Biochemist: A lone tryptophan stands out in this site on the bacterial divalent-cation tolerance protein CutA. The binder is an antibody Fv, with each chain numbered sequentially rather than by an antibody scheme.

The target sequence is: MEQAALVYTTWPSVVEAEAAGLALIEATLAACVNILPGMRSIYRWEGVVERAQETVMIVKTNTTRSDAVVAAVRARHPYKTPAIVVVPVTGGEPAYLAWIITETAE

The starting design is: VH: EVQLLESGGGLVQPGGSLRLSCAASGFNFLSFDQMWVRQAPGKGLEWVSGIIINIDSIVYADSVKGRFTISRDNSKNTLYLQMNSLRAEDTAVYYCAYTTLHTHDMDGKAIWGQGTMVTVSS VL: DIQMTQSPSTLSASVGDRVTITCRASQSIFNFLAWYQQKPGKAPKLLIYKARRLESGVPSRFSGSGSGTEFTLTISSLQPDDFATYYCQQFDDGFTFGQGTKVEIK

Here is the predicted structure of the unmutated complex.
Amino acid sequence: MEQAALVYTTWPSVVEAEAAGLALIEATLAACVNILPGMRSIYRWEGVVERAQETVMIVKTNTTRSDAVVAAVRARHPYKTPAIVVVPVTGGEPAYLAWIITETAE
Amino acid sequence: EVQLLESGGGLVQPGGSLRLSCAASGFNFLSFDQMWVRQAPGKGLEWVSGIIINIDSIVYADSVKGRFTISRDNSKNTLYLQMNSLRAEDTAVYYCAYTTLHTHDMDGKAIWGQGTMVTVSS
Amino acid sequence: DIQMTQSPSTLSASVGDRVTITCRASQSIFNFLAWYQQKPGKAPKLLIYKARRLESGVPSRFSGSGSGTEFTLTISSLQPDDFATYYCQQFDDGFTFGQGTKVEIK
Repeated sequence: MEQAALVYTTWPSVVEAEAAGLALIEATLAACVNILPGMRSIYRWEGVVERAQETVMIVKTNTTRSDAVVAAVRARHPYKTPAIVVVPVTGGEPAYLAWIITETAE
Repeated sequence: EVQLLESGGGLVQPGGSLRLSCAASGFNFLSFDQMWVRQAPGKGLEWVSGIIINIDSIVYADSVKGRFTISRDNSKNTLYLQMNSLRAEDTAVYYCAYTTLHTHDMDGKAIWGQGTMVTVSS
Repeated sequence: DIQMTQSPSTLSASVGDRVTITCRASQSIFNFLAWYQQKPGKAPKLLIYKARRLESGVPSRFSGSGSGTEFTLTISSLQPDDFATYYCQQFDDGFTFGQGTKVEIK
């Protein structure tokens, strides 16, 4: 059964996120991408709390495409270990979810 | 290999204009903050203008606002600085610099050009 | 513009000395601070970024500390190669440098 999924990704720049997002749309791997520049992360690194500045791209796709999305994002990503996280969609507005499935068919 | 090559410096009279160029090669420059930094003879480093790559936003130092314009051409991997209404105090070596210091997962790097001399004199 | 104030402006030291240089920001810049070394006639060289992270290939006698508005560069045992001018740079908003600290042989 086909279901919607989100793929959460982070990028060093809005320009790189936009290029990757367009490529995913053109390859029919995503119905939509949302790109949010100016994200601040807070994390612990070697015992110290640090901050960073990054861009979030959220990919709206089909569970049947999610492995291909992960591979496509990794292939063009400038990080050695990029943040790429698949999030299952367990519900939502039915017509919107159906649209995601339709646009990522095949 | 990794290179930044500045050009466009020279001698110009006060009130004149120059356009500096910085050609980048050999690295993933779209992950980098991009900037112009100048150093007057015998003086310290002074930031002039930059692009905050995360948000693709242009910023200027107060001392050059309204007179200088930074731009880039991604198809040519080139950063520019258009300098108008030049003054004697703008005399300096101008460096371009690309840095990626801001992210969680990339190792920090700073790449500097060799500098190009701008002399503003009657 | 965020102002960066270094002290001292000039420092005389002998090989083997512990050297401390401070940098103060006019507002909080969190950990968005870098330290550079510059020798005459050469472009600056990155030493430390994010206040405490050592750049690859930089000797471990260099260390950085601080967050917010107060930052310190320490050279634990000064070597002949370390006689140079040192700059801090903030990269939170813009890319402002401190005025520099010249480390001279005593």

Structural biologist: That tryptophan is target Trp45, in a site made of strands, loops and a little helix. Every structure here, and every gain, loss or tie, is a computed estimate rather than a measurement.

Biochemist: Is heavy-chain N54K, in CDR-H2, harmful or helpful?

Structural biologist: Harmful, the predictions suggest. Asn54 lies against target Gln53 and Glu54 and hydrogen-bonds to Val14 and Thr55. Lysine adds a bond to Gln53 but loses one of two to Thr55, while the Val14 backbone bond passes to heavy-chain Ile53. A long side chain may fit poorly here.

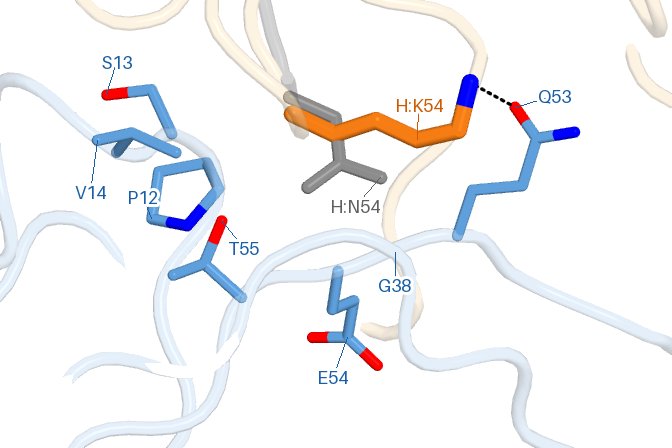
Heavy-chain N54K near target Val14, Gln53 and Thr55, with the old side chain gray, the new one orange and target residues blue. Only one of the repeated predictions is pictured each time, with dashes for its possible hydrogen bonds; the description keeps to bonds found in a majority of the models.

Biochemist: Can heavy-chain N54S out-bind the starting design?

Structural biologist: Yes, it is predicted to, and the edit is carried forward. Serine makes much the same trades as lysine, but adds a backbone-to-backbone hydrogen bond with target Gly38. Its small size probably lets the loop settle closer.

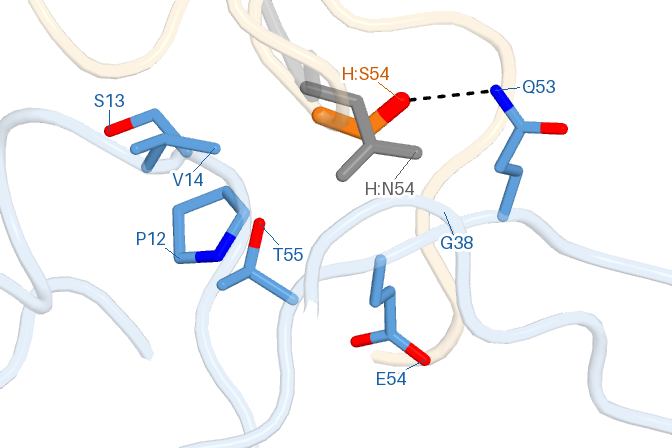
Heavy-chain N54S near target Gly38, Gln53 and Thr55.

Biochemist: Rate heavy-chain T103W + light-chain N31W as a modification to binding.

Structural biologist: Very harmful, by the prediction. Thr103 in CDR-H3 touches target Pro12 and Tyr79, while Asn31 in CDR-L1 touches Glu50 and hydrogen-bonds to the Arg51 backbone. With both tryptophans, no reliable binding arrangement emerges. Crowding is plausible, but neither edit can be singled out.

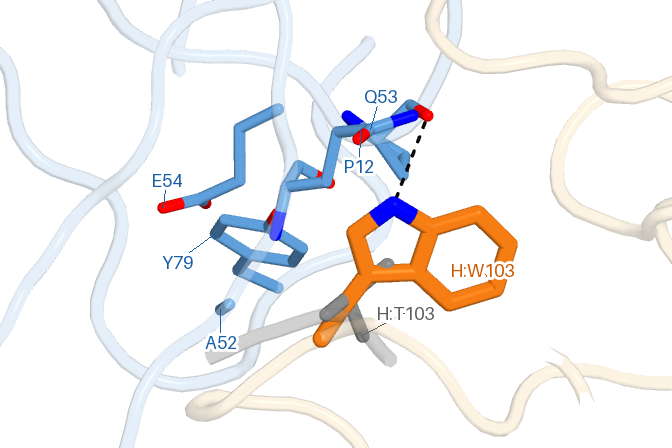
Heavy-chain T103W near target Pro12 and Tyr79.

Biochemist: Does light-chain R53Y, in CDR-L2, hurt or help?

Structural biologist: It is expected to hurt. Arg53 rests against target Trp45 and forms a salt bridge with Glu50. Tyrosine still reaches both, but offers Glu50 only a neutral hydrogen bond. The positive charge seems to matter, even though light-chain Arg52 gains a salt bridge to target Glu46.

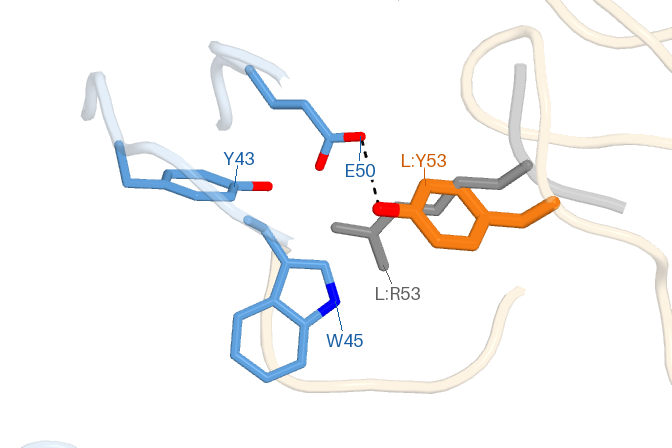
Light-chain R53Y near target Trp45 and Glu50.

Biochemist: Can light-chain R53I beat the best design so far?

Structural biologist: No, its predicted binding falls far short. Isoleucine loses target Trp45 and only grazes Glu50. Light-chain Arg52 takes over the salt bridge without rescuing the design, which suggests that position 53 needs reach as well as charge.

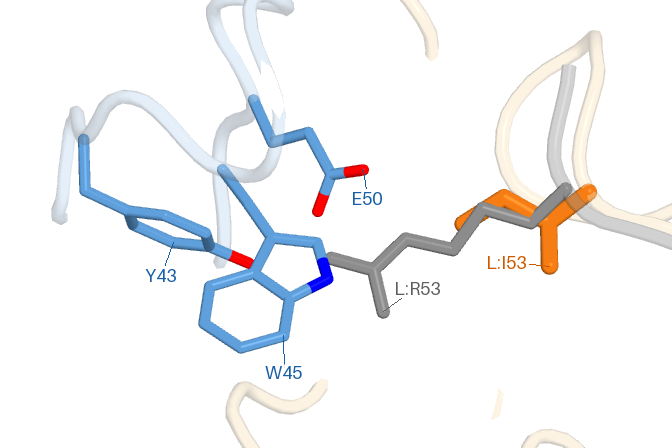
Light-chain R53I near target Trp45 and Glu50.

Biochemist: How would you rate heavy-chain H102R + light-chain N31Y?

Structural biologist: Most likely very harmful to predicted binding. His102 in CDR-H3 pairs its backbone with that of target Gln53, and Asn31 bonds to the Arg51 backbone. With larger residues at both positions, the complex cannot be modelled with confidence, and either edit could be responsible.

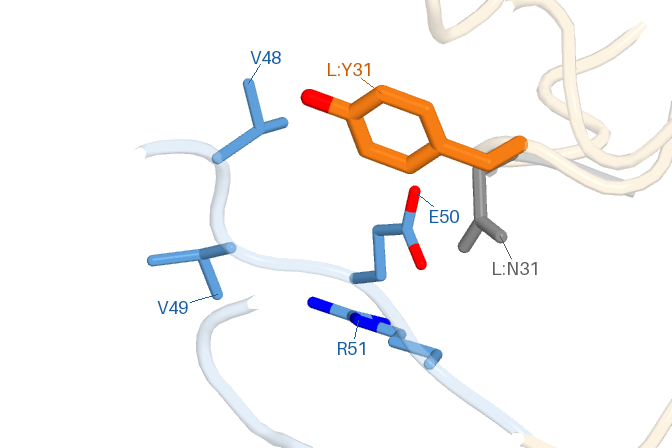
Light-chain N31Y near target Glu50 and Arg51.

Biochemist: Is light-chain F30Y harmful or helpful?

Structural biologist: Neither, as computed, so phenylalanine stays. Both rings lie against target Arg51 from CDR-L1, a common arrangement for aromatics and arginine. The added hydroxyl finds no partner on the target.

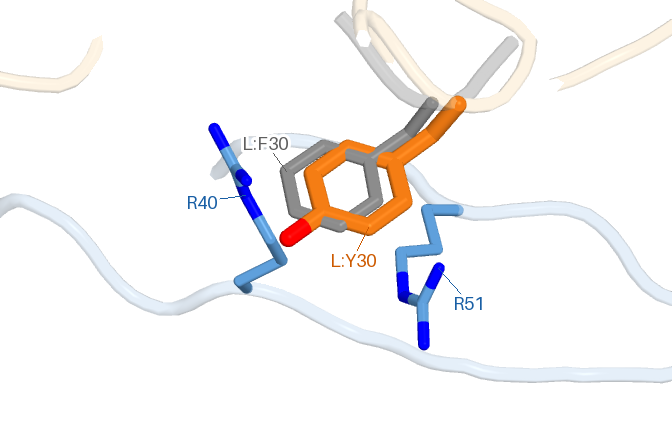
Light-chain F30Y near target Arg40 and Arg51.

Biochemist: Can light-chain F32Y out-bind the best design so far?

Structural biologist: No, it is predicted to fall short. Tyrosine keeps the phenylalanine's contacts with target Arg51 and Ala52, reaches Gln53 and hydrogen-bonds to the Ala52 backbone. Heavy-chain Ser54 loses its bond to Gln53, but that also happens in the F30Y tie. The contacts don't explain this decline.

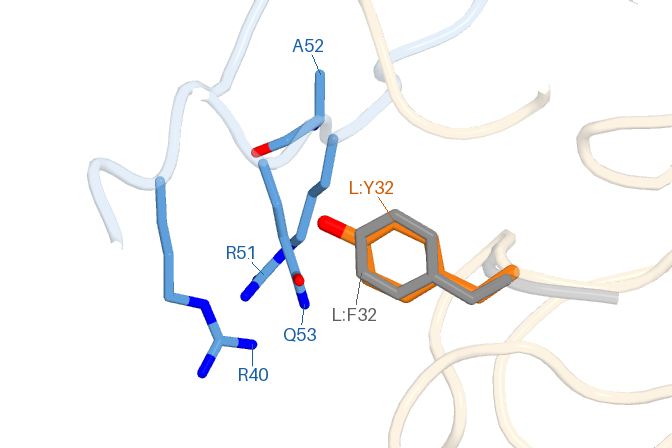
Light-chain F32Y near target Arg51, Ala52 and Gln53.

Biochemist: Rate light-chain R53V for its effect on binding.

Structural biologist: Strongly harmful, in the model. Valine gives up both the contact with target Trp45 and the salt bridge, and scarcely reaches Glu50. It resembles isoleucine in this: the short, branched side chains fare worse than tyrosine, which at least spans the gap.

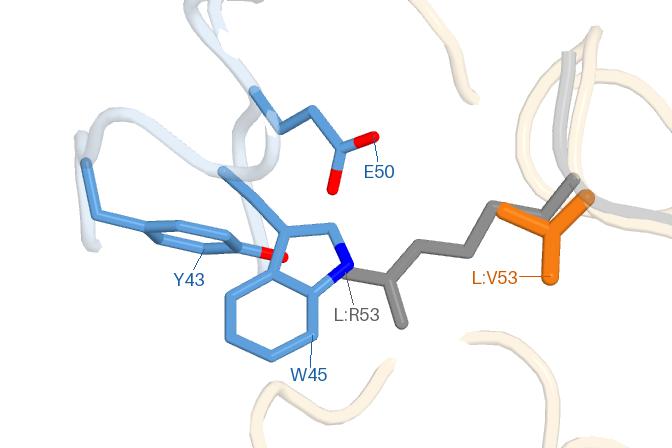
Light-chain R53V near target Trp45 and Glu50.

Biochemist: Is heavy-chain I55S, in CDR-H2, a loss or a gain?

Structural biologist: A predicted gain, and it joins N54S. Isoleucine leans on target Pro37, whereas serine only brushes Val14, Pro37 and Gly38. Elsewhere, heavy-chain Met106 reaches target Pro78, and light-chain Phe32 and Asp92 engage Gln53. Shedding bulk may let the whole Fv seat itself better.

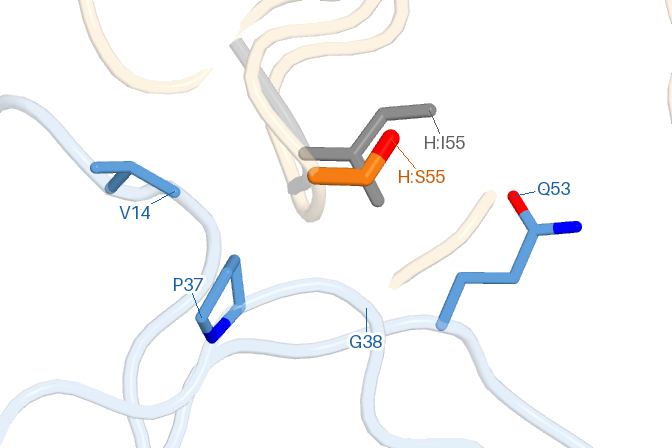
Heavy-chain I55S near target Val14, Pro37 and Gly38.

Biochemist: Can heavy-chain L30Y + D56E outdo the best design so far?

Structural biologist: No, the predictions have them tied, so neither edit is kept. Tyr30 in CDR-H1 repeats the leucine's backbone bond to target Ser13 and its contacts with Val15 and Glu16. Glu56 in CDR-H2 touches Val14 just as aspartate does. The extra size brings no new partners.

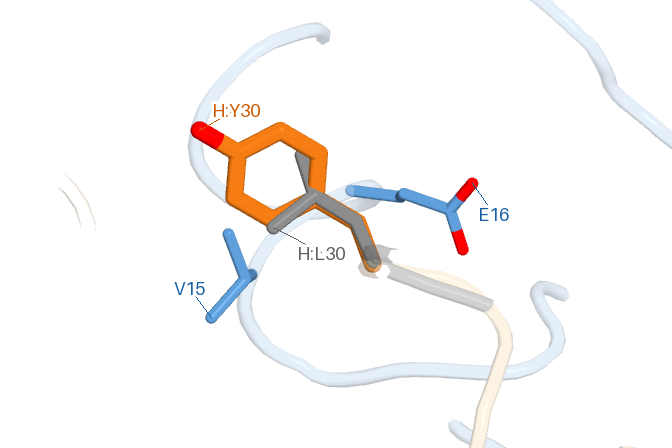
Heavy-chain L30Y near target Val15 and Glu16.

Biochemist: What is your rating of heavy-chain N28Y + T100N?

Structural biologist: Beneficial, according to the prediction, and both edits are carried forward. In CDR-H1, Tyr28 preserves the asparagine's hydrogen bond to target Glu16 and also lies against Glu16 and Pro78. Position 100 in CDR-H3 makes no lasting target contact before or after, but heavy-chain His104 and Asp105 gain contacts with target Tyr79 and Lys80, respectively. The ring may add useful surface, or Asn100 may reshape its loop; their contributions can't be separated.

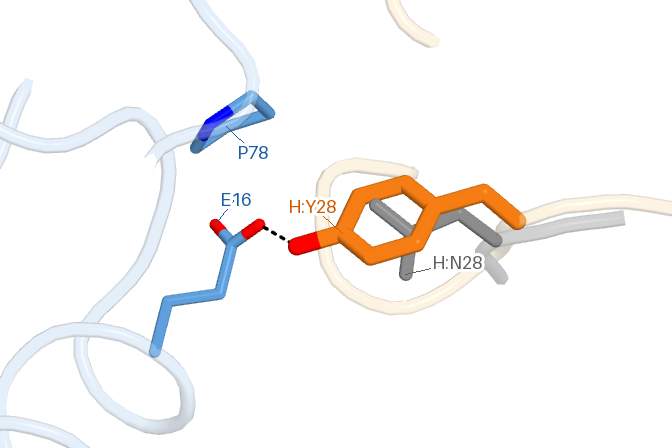
Heavy-chain N28Y near target Glu16 and Pro78.

Biochemist: Is light-chain R52A harmful or helpful?

Structural biologist: Apparently neither for predicted binding, and arginine stays. Alanine gives up the CDR-L2 contact with target Val48, while heavy-chain His104 picks up one with Glu54. Unlike its neighbor at 53, this arginine seems dispensable.

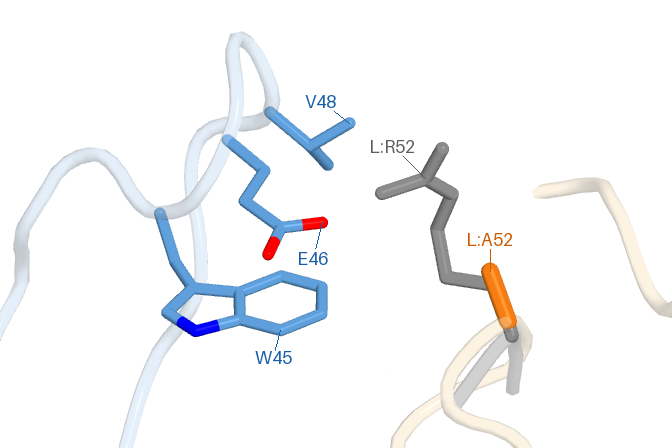
Light-chain R52A near target Trp45, Glu46 and Val48.

Biochemist: Can light-chain F91Y, in CDR-L3, bind better than the best design so far?

Structural biologist: No, it is expected to tie, and is not adopted. Either residue hydrogen-bonds to target Gln53 through its own backbone, which is probably why a hydroxyl on the ring makes little difference.

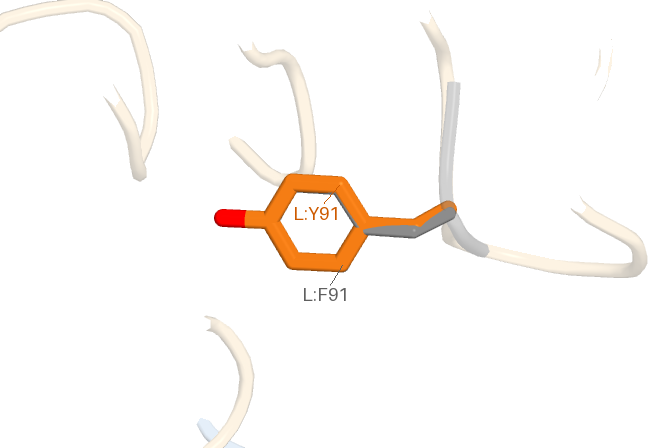
Light-chain F91Y, with no target residue close enough to be drawn.

Biochemist: Rate heavy-chain S54L as a change to binding.

Structural biologist: Severely harmful, as modelled. Ser54 sits against target Gln53 and Glu54, with backbone bonds to Gly38 and Thr55. With leucine, no trustworthy complex is predicted. Taken with the lysine result, this suggests a cramped, polar spot that especially resists branched hydrophobic bulk.

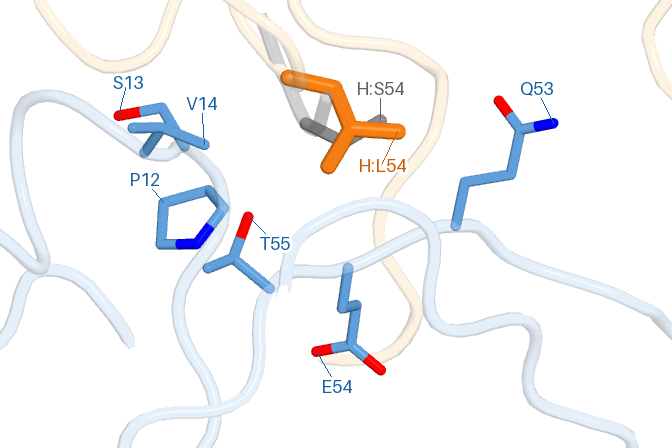
Heavy-chain S54L near target Gln53, Glu54 and Thr55.

Biochemist: Does light-chain K50R, in CDR-L2, harm or help?

Structural biologist: It harms predicted binding. Lys50 hydrogen-bonds to target Tyr43 and the Arg51 backbone. Arginine keeps the charge but makes neither bond, and CDR-H3 loses some of its contacts with target Tyr79 and Lys80. Lysine's compact tip probably fits where the broad guanidinium group cannot.

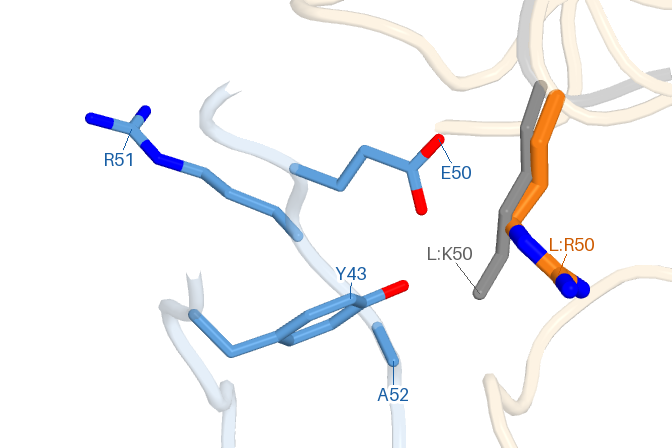
Light-chain K50R near target Tyr43, Glu50 and Arg51.

Biochemist: Can light-chain D92L, in CDR-L3, surpass the best design so far?

Structural biologist: No, the computed result is a tie, so aspartate remains. Leucine forfeits the salt bridge to target Arg40, and a backbone bond to Gln53 shifts from light-chain Phe91 to Leu92. That salt bridge seems to add little, perhaps because water competes for both charges.

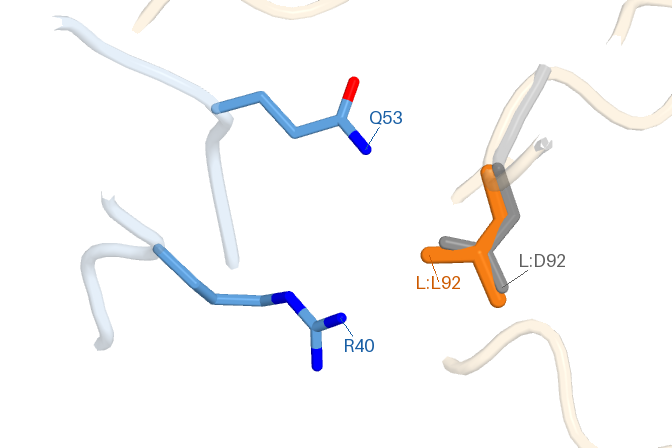
Light-chain D92L near target Arg40 and Gln53.

Biochemist: How do you rate light-chain N31W by itself?

Structural biologist: Harmful, the predictions indicate. Tryptophan lies against target Arg51 but loses the asparagine's bond to that backbone and its contact with Glu50. A small hydrogen-bonding side chain appears to suit this strand better. The decline is milder than with heavy-chain T103W alongside, although the two designs have different parents.

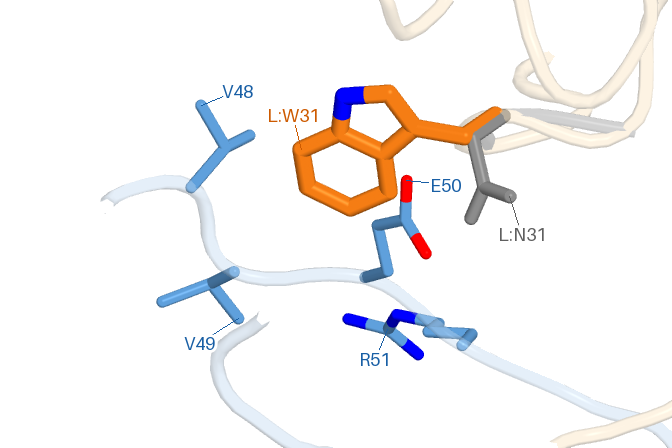
Light-chain N31W near target Glu50 and Arg51.

Biochemist: Which design comes out best overall?

Structural biologist: The one carrying heavy-chain N28Y + N54S + I55S + T100N, with the light chain unchanged. It is predicted to bind far better than the starting design, and its interface is modelled with confidence.

Its sequence is: VH: EVQLLESGGGLVQPGGSLRLSCAASGFYFLSFDQMWVRQAPGKGLEWVSGIIISSDSIVYADSVKGRFTISRDNSKNTLYLQMNSLRAEDTAVYYCAYTNLHTHDMDGKAIWGQGTMVTVSS VL: DIQMTQSPSTLSASVGDRVTITCRASQSIFNFLAWYQQKPGKAPKLLIYKARRLESGVPSRFSGSGSGTEFTLTISSLQPDDFATYYCQQFDDGFTFGQGTKVEIK

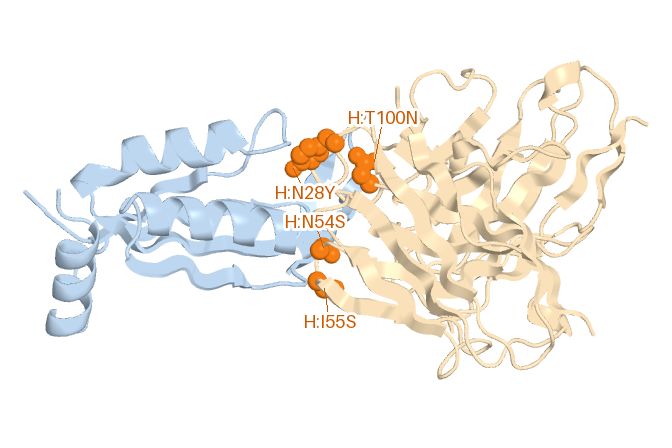
The whole final complex, with the target pale blue, the binder pale orange and the side chains that differ from the start shown as orange spheres.

Biochemist: So what does this target want from a binder?

Structural biologist: On the heavy chain, the predictions favor small, polar residues at 54 and 55, with Ser54 making backbone bonds to target Gly38 and Thr55. They also favor Tyr28, beside target Glu16 and Pro78, together with Asn100. Heavy-chain residues 102 to 107 cover target Pro12, Tyr43, Gln53 and the stretch from Pro78 to Thr81, though no single edit probes their individual roles.

On the light chain, they favor a long, positive arginine at 53 for target Trp45 and Glu50, lysine at 50 for Tyr43 and the Arg51 backbone, asparagine at 31 for that same backbone, and phenylalanine over tyrosine at 32. Light-chain 30, 52, 91 and 92 tolerate the edits tried, as do heavy-chain 30 and 56 when changed together.

The predictions weigh against bulk at heavy-chain 54 and light-chain 31, and against short hydrophobic residues at light-chain 53. Even keeping a charge or adding a hydrogen bond can lower predicted binding, as light-chain K50R and F32Y show.